Side-chain changes in a nanobody against an ABM domain-containing protein

The target is an ABM domain-containing protein from leotiomyceta, possibly a single domain of it: MKMMLPFPKIPTFVHYELVPSGSGVAQKMSEEVAIVAIIQPAPGKLDRVRELFKAGLEYMQANEPETLEFSIYEEHGEAGVKLFMVERYASQAAMHKHESSDNYKAFFKTMMDEEILAGPPTISKGKYWLALRR

The starting nanobody, numbered sequentially rather than by an antibody scheme: QVQLQESGGGLVQPGGSLRLSCAASGSTSSIFAMGWYRQVPGKERELVATIDKFDDTKFADSARGRFTISRGNAKNTVYLQMNNLKPEDTAVYYCWSFSLLPGSWKTWGQGTQVTVSS

Folding the sequences together gives this model.
Amino acid sequence: MKMMLPFPKIPTFVHYELVPSGSGVAQKMSEEVAIVAIIQPAPGKLDRVRELFKAGLEYMQANEPETLEFSIYEEHGEAGVKLFMVERYASQAAMHKHESSDNYKAFFKTMMDEEILAGPPTISKGKYWLALRR
Amino acid sequence: QVQLQESGGGLVQPGGSLRLSCAASGSTSSIFAMGWYRQVPGKERELVATIDKFDDTKFADSARGRFTISRGNAKNTVYLQMNNLKPEDTAVYYCWSFSLLPGSWKTWGQGTQVTVSS
Repeated sequence: MKMMLPFPKIPTFVHYELVPSGSGVAQKMSEEVAIVAIIQPAPGKLDRVRELFKAGLEYMQANEPETLEFSIYEEHGEAGVKLFMVERYASQAAMHKHESSDNYKAFFKTMMDEEILAGPPTISKGKYWLALRR
Repeated sequence: QVQLQESGGGLVQPGGSLRLSCAASGSTSSIFAMGWYRQVPGKERELVATIDKFDDTKFADSARGRFTISRGNAKNTVYLQMNNLKPEDTAVYYCWSFSLLPGSWKTWGQGTQVTVSS
């Protein structure tokens, strides 16, 4: 059995209001909103979920310049795969525009109709406190 | 949380009509879809009809053409109009909702009995 490695150091976040940017970027970043979401595909549905997110990213790339980040991480564990979405929007209005899009509507209709998730998503909405950016 | 309350069930003759109502309360702004399932004793619940927050509807084959689903002005109430009822429509009808809240992801009402017999 492989020994567990020490837990990695918690990432340091740059506080948007405390980090001097030398420009107006700090003010725009303080308006940003974030979502962290977790989903688990239902048995046999992982490839279908991957297809839907891939199509969604293409849509967002083409249509949503104010969706600043939509990163999808896969955790492969003994209980199956979990997908973690890290989402960043330029403003509350940008997030609402994303949630009102035809892409968002189609995704959630498919999620409901095809029963592609094993249970309810975990969704946490907030703002960045601190971030390390290079 | 979301709570659902059904009403409008009862006894009706074949060929008759009933209108079921479902009122949602609580965190209703999180509701993505509402609808109706039904259950005959000894069988699993089966879909009858749904209406989503974009007003798109979906019907089971057995209901298509005879049943309609609509939403009240405040969007917290959903109606199932059932026409040309048949004995095989006899069941307990459950209001159902789908929301993004973990504690209310899929919520069921208590059910209302519909009985179609001569």

All structures and outcomes here come from computation, and none has been measured experimentally.

The first candidate changes the binder's aspartate 52 to leucine in CDR2, where the aspartate forms a salt bridge with target Lys109. It is a poorer predicted binder, and the starting design remains the current lead. No reliable pose emerges. Leucine cannot pair with a lysine's charge, which may matter in the starting arrangement.

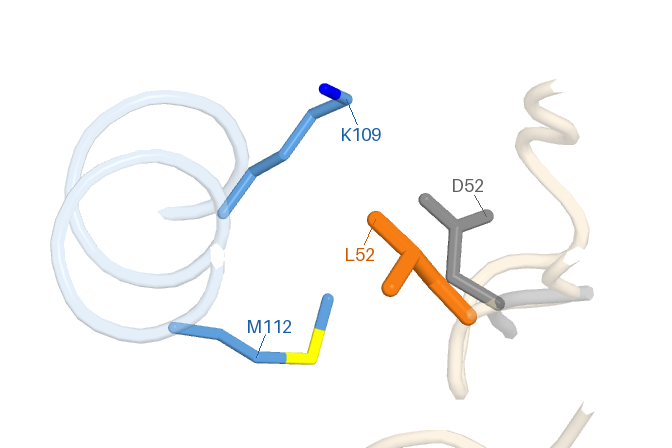
Aspartate 52 to leucine beside Lys109 and Met112, with the old side chain gray, the new one orange and target residues blue. Only one of the repeated predictions is pictured each time, with dashes for its possible hydrogen bonds; a bond that most other predictions lack is treated as absent in the text.

Next, CDR2 phenylalanine 54, which rests against target Lys105, is changed to tyrosine. Predicted affinity is essentially unchanged, so phenylalanine stays. Tyr54 meets the same lysine, suggesting that the ring makes the contact and the hydroxyl adds little.

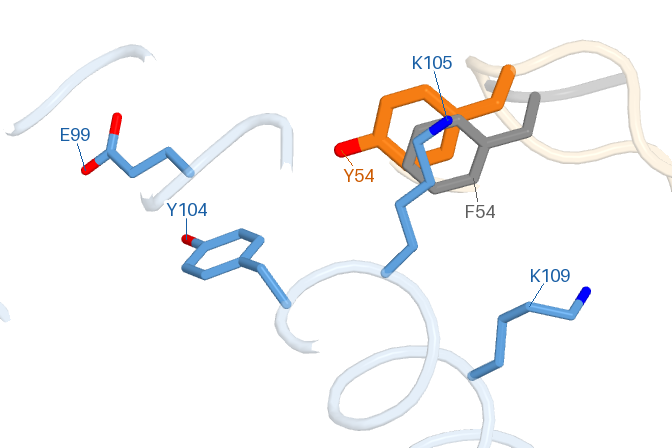
Phenylalanine 54 to tyrosine, with target Glu99, Tyr104, Lys105 and Lys109.

In CDR3, leucine 100 to phenylalanine alters a residue that lies against target Phe108. This candidate is expected to be a stronger binder and becomes the current lead. Phe100 keeps that contact and also reaches target Met111, Met112, Leu117 and Pro121. The larger ring probably covers more of this hydrophobic patch between helix and loop.

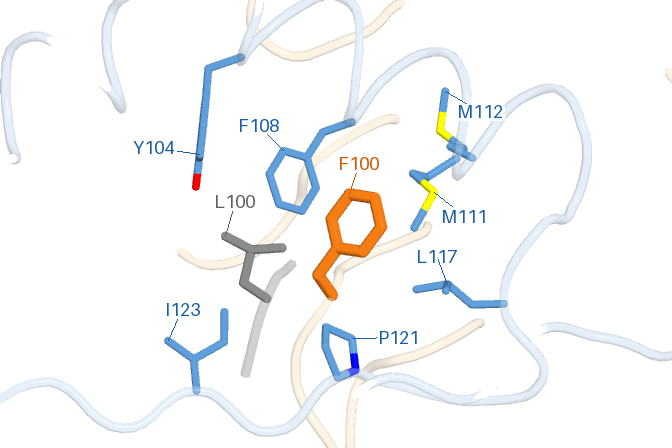
Leucine 100 to phenylalanine among target Phe108, Met111, Met112, Leu117 and Pro121.

Phenylalanine 32 to lysine replaces a CDR1 ring in contact with target Phe108, Lys109 and Met112. Predicted affinity increases, and Lys32 is carried forward. The lysine touches only Phe108, but the pose shifts. Binder Phe54 gains target Tyr104 and Phe108, and binder Phe98 picks up contact with Met111. Meanwhile binder Asp52 loses its salt bridge to Lys109, which is evidently dispensable in this pose, and Phe100 leaves Leu117. The benefit may come from the nanobody settling differently against the helix.

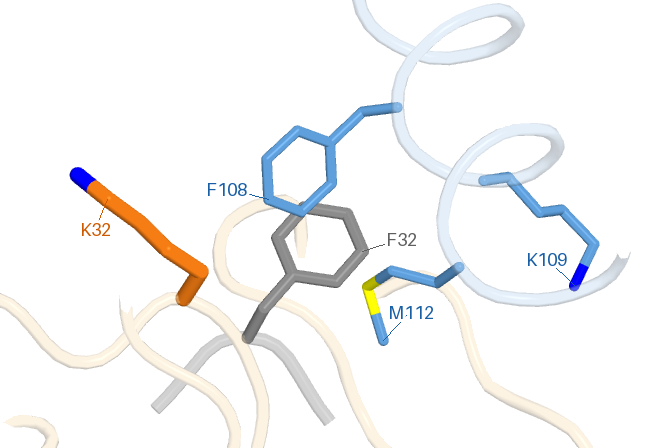
Phenylalanine 32 to lysine, with target Phe108, Lys109 and Met112.

Threonine 57 in CDR2 only grazes target Lys109, and the next candidate changes it to leucine. Predicted affinity stays about level, and the change is not kept. Leu57 makes no lasting contact, so its extra hydrophobic surface seems to go unused.

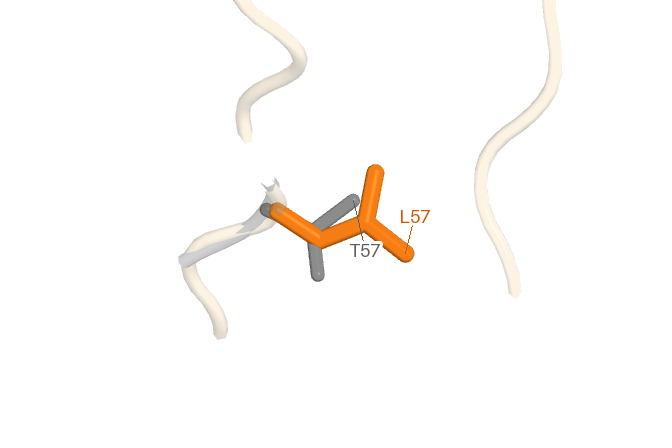
Threonine 57 to leucine, with no target residue near enough to draw.

Two changes now come together: aspartate 56 to glycine in CDR2 and phenylalanine 98 to leucine in CDR3. The aspartate has a salt bridge to target Lys109, and the phenylalanine contacts Met111 and Met112. The pair gives a better predicted binder, and both enter the current lead. Gly56 has no persistent contact, while Leu98 keeps Met112. Binder Thr57 gains a backbone hydrogen bond to Lys109, and binder Lys58 trades its salt bridge with target Asp113 for a hydrogen bond to that residue's backbone. Binder Ala33 loses Met112, and Phe100 loses Met111. Glycine's flexibility or leucine's smaller size could allow a better fit, but neither change is tested alone.

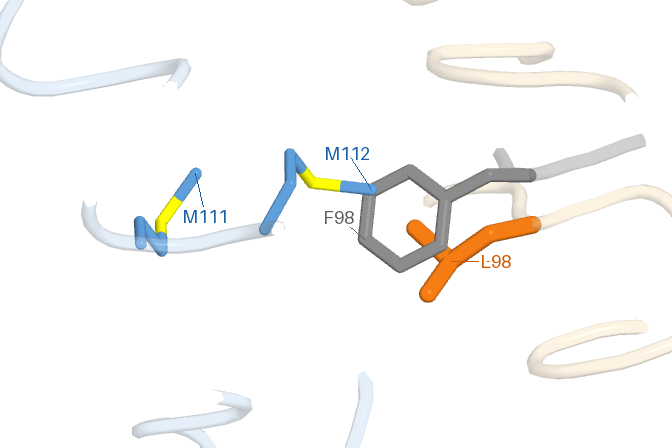
Phenylalanine 98 to leucine, with target Met111 and Met112.

Another candidate combines threonine 57 to leucine with proline 102 to leucine. Thr57 now bonds to target Lys109 through its backbone, and Pro102 in CDR3 sits against target Pro120. It is expected to be a weaker binder, so neither change is kept. Leu57 preserves the hydrogen bond, whereas Leu102 only brushes Pro120, which casts suspicion on position 102.

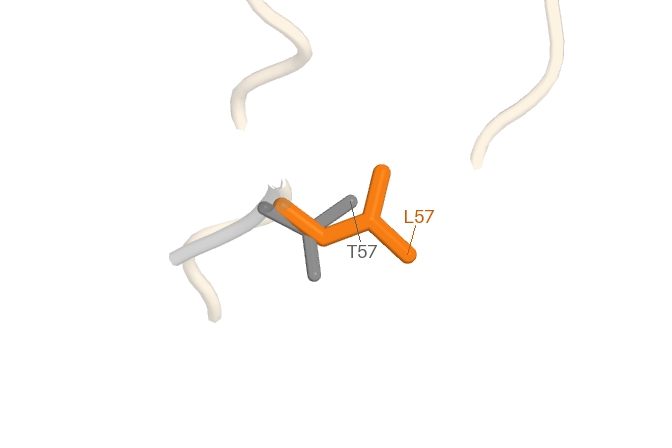
Threonine 57 to leucine, without any target residue in drawing range.

Proline 102 to leucine is then tried alone, on the same contact with target Pro120. Predicted affinity decreases and the proline stays, so this change could account for the preceding result. Leu102 again makes only a glancing contact. Proline's rigid ring probably both shapes CDR3 and fits against the target's proline.

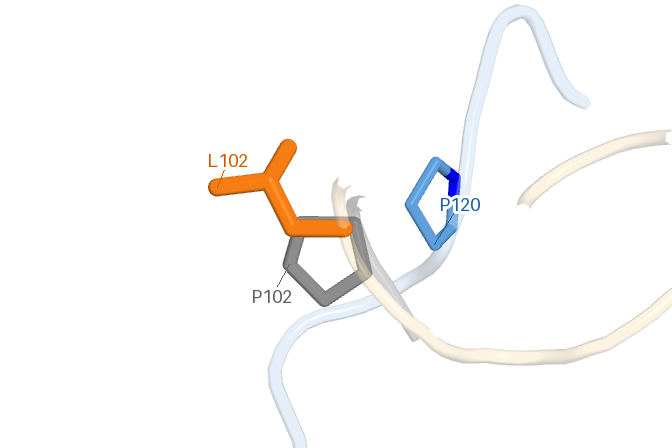
Proline 102 to leucine beside target Pro120.

Threonine 28 to valine concerns a CDR1 residue with no regular target contact. The candidate is neither a better nor a poorer predicted binder, and the current lead stands. Val28 is equally uninvolved, which likely explains why swapping a hydroxyl for a methyl matters so little.

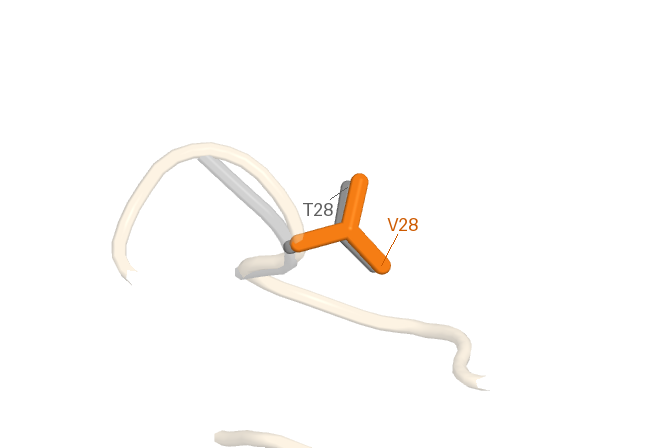
Threonine 28 to valine, with no target residue close enough to show.

Lysine 32, which leans on target Phe108, is changed to arginine. Predicted affinity holds steady, and lysine is retained. Arg32 contacts the same ring, so either long, positively charged side chain appears to serve.

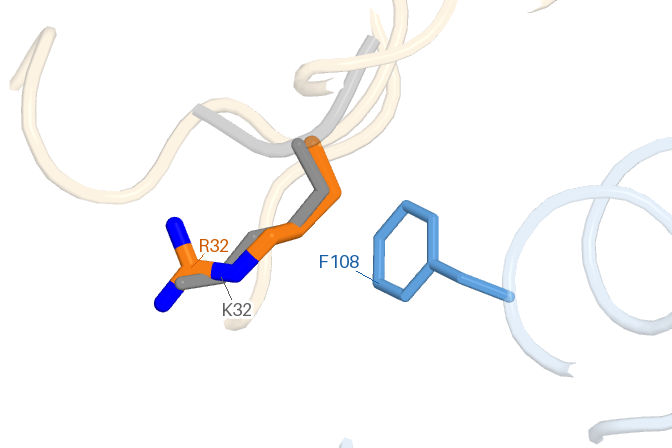
Lysine 32 to arginine beside target Phe108.

Phenylalanine 54 to leucine replaces a ring that now contacts target Tyr104, Lys105 and Phe108. The result is a poorer predicted binder and is set aside. Leu54 reaches the same residues, and binder Phe100 even gains Met112, so the contacts alone do not explain the decline. Given that tyrosine was tolerated earlier, a broad aromatic face may suit this site better than a branched chain.

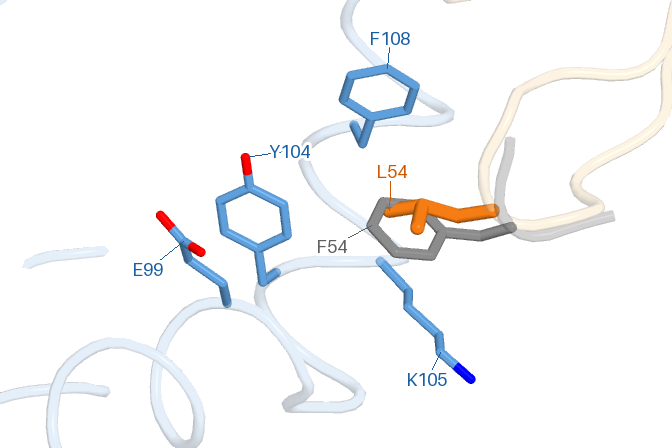
Phenylalanine 54 to leucine, with target Glu99, Tyr104, Lys105 and Phe108.

Lysine 58 in CDR2 lies against target Asp113 and hydrogen bonds to its backbone; the next change is lysine 58 to alanine. Predicted affinity decreases sharply, and the lysine stays. Ala58 scarcely reaches Lys109 or Asp113. It lacks both the length and the amino group, which probably anchor this edge of the interface at the end of the target helix.

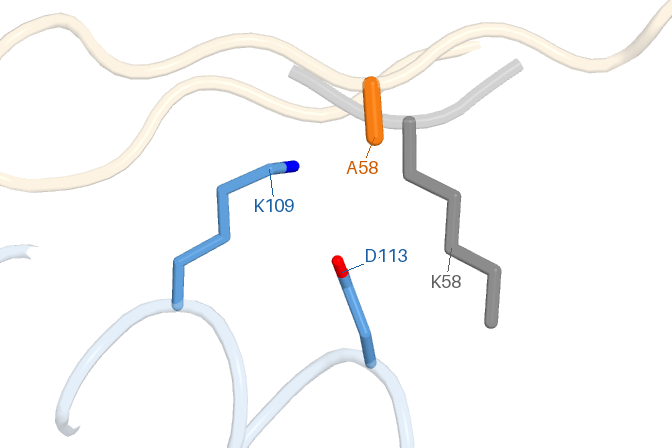
Lysine 58 to alanine, with target Lys109 and Asp113.

Lysine 32 to aspartate reverses the charge of the side chain against target Phe108. This candidate is expected to be a weaker binder and is dropped. Asp32 still touches Phe108, but binder Phe100 moves from target Ile123 toward Phe108 and Met111, and binder Trp105 loses Ala118. A short, negative side chain may suit the aromatic ring less well than lysine or arginine, unsettling CDR3 in turn.

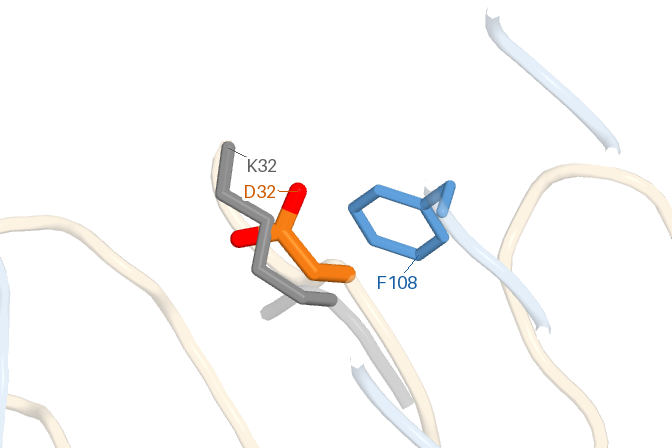
Lysine 32 to aspartate beside target Phe108.

Phenylalanine 54 to leucine returns alongside proline 102 to histidine. The original residues contact target Tyr104, Lys105 and Phe108, and target Pro120, respectively. This is a much poorer predicted binder, and the current lead is unchanged. The complex cannot be modelled with confidence. Leu54 alone was less damaging, so losing the proline probably adds to the harm, though histidine is not tested separately.

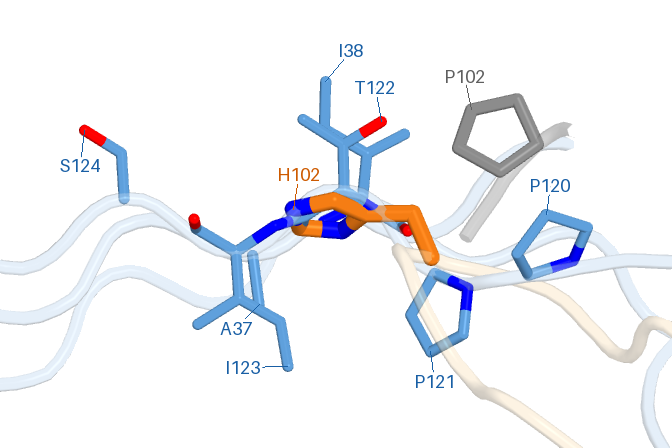
Proline 102 to histidine, laid onto the earlier design's pose, with target Ala37, Ile38 and Pro120 through Ser124.

Threonine 57 to alanine trims the residue whose backbone bonds to target Lys109. Predicted affinity is much the same, and threonine remains. Ala57 keeps the bond, as leucine did, consistent with an interaction that depends little on the side chain.

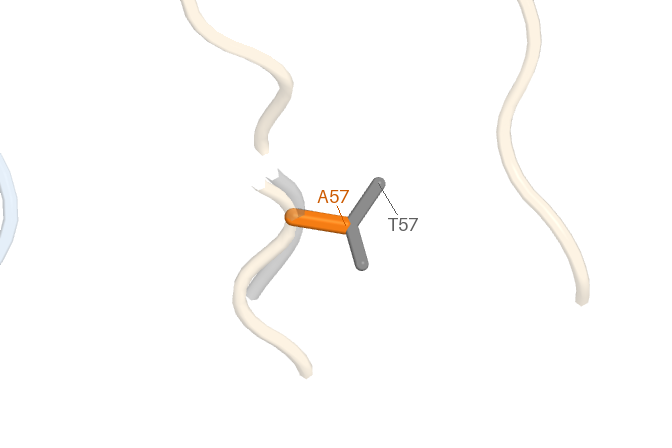
Threonine 57 to alanine, with no target residue near enough to appear.

Phenylalanine 100, by now resting on target Pro121 and Ile123, is changed to glutamate. The candidate is expected to be a far weaker binder and is not kept. No dependable pose is found. Burying a carboxylate on this nonpolar surface is probably costly, in keeping with the earlier preference for phenylalanine over leucine.

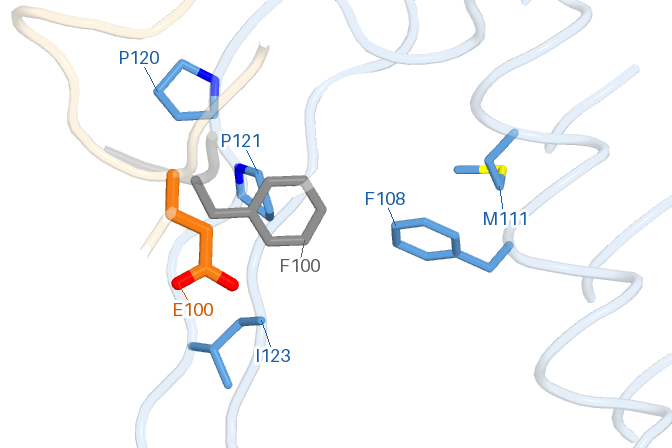
Phenylalanine 100 to glutamate among target Phe108, Met111, Pro120, Pro121 and Ile123.

The best design overall carries leucine 100 to phenylalanine, phenylalanine 32 to lysine, aspartate 56 to glycine and phenylalanine 98 to leucine. It is a much better predicted binder than the start, with a moderately confident modelled interface.

Its sequence is: QVQLQESGGGLVQPGGSLRLSCAASGSTSSIKAMGWYRQVPGKERELVATIDKFDGTKFADSARGRFTISRGNAKNTVYLQMNNLKPEDTAVYYCWSLSFLPGSWKTWGQGTQVTVSS

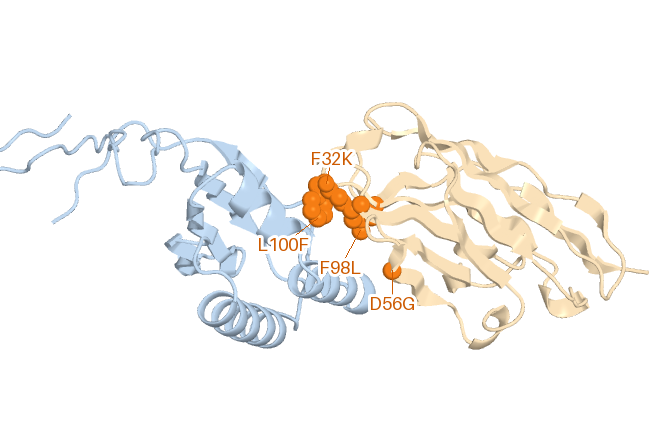
The whole final complex, with the target pale blue, the binder pale orange and the side chains that differ from the start as orange spheres.

The predictions favor a binder that covers the target's helical face around Phe108 and the neighbouring loop and strand from Leu117 to Ile123. On the helix, they favor an aromatic ring at binder position 54 against Tyr104, Lys105 and Phe108, lysine or arginine at 32 against Phe108, and lysine at 58 reaching Asp113. Leu98 on target Met112 and Gly56 are supported only as a pair. On the loop and strand, they favor phenylalanine at binder position 100 against Pro121 and Ile123, and proline at 102 against Pro120. Binder Trp105 spans target Leu117 to Pro120, binder Lys106 forms a salt bridge with Glu115, and binder Asp52 and Lys53 touch Phe108, although these contacts are not tested in the final pose.

Binder positions 28 and 57 show little preference among the residues tried. The predictions argue against acidic residues at 32 or 100, shortening Lys58, putting leucine at 54 and replacing Pro102. Leucine at 52 is also disfavored in the starting pose, yet the best design has no salt bridge to target Lys109, suggesting that close packing and well-placed hydrogen bonds matter more here than pairing every charge.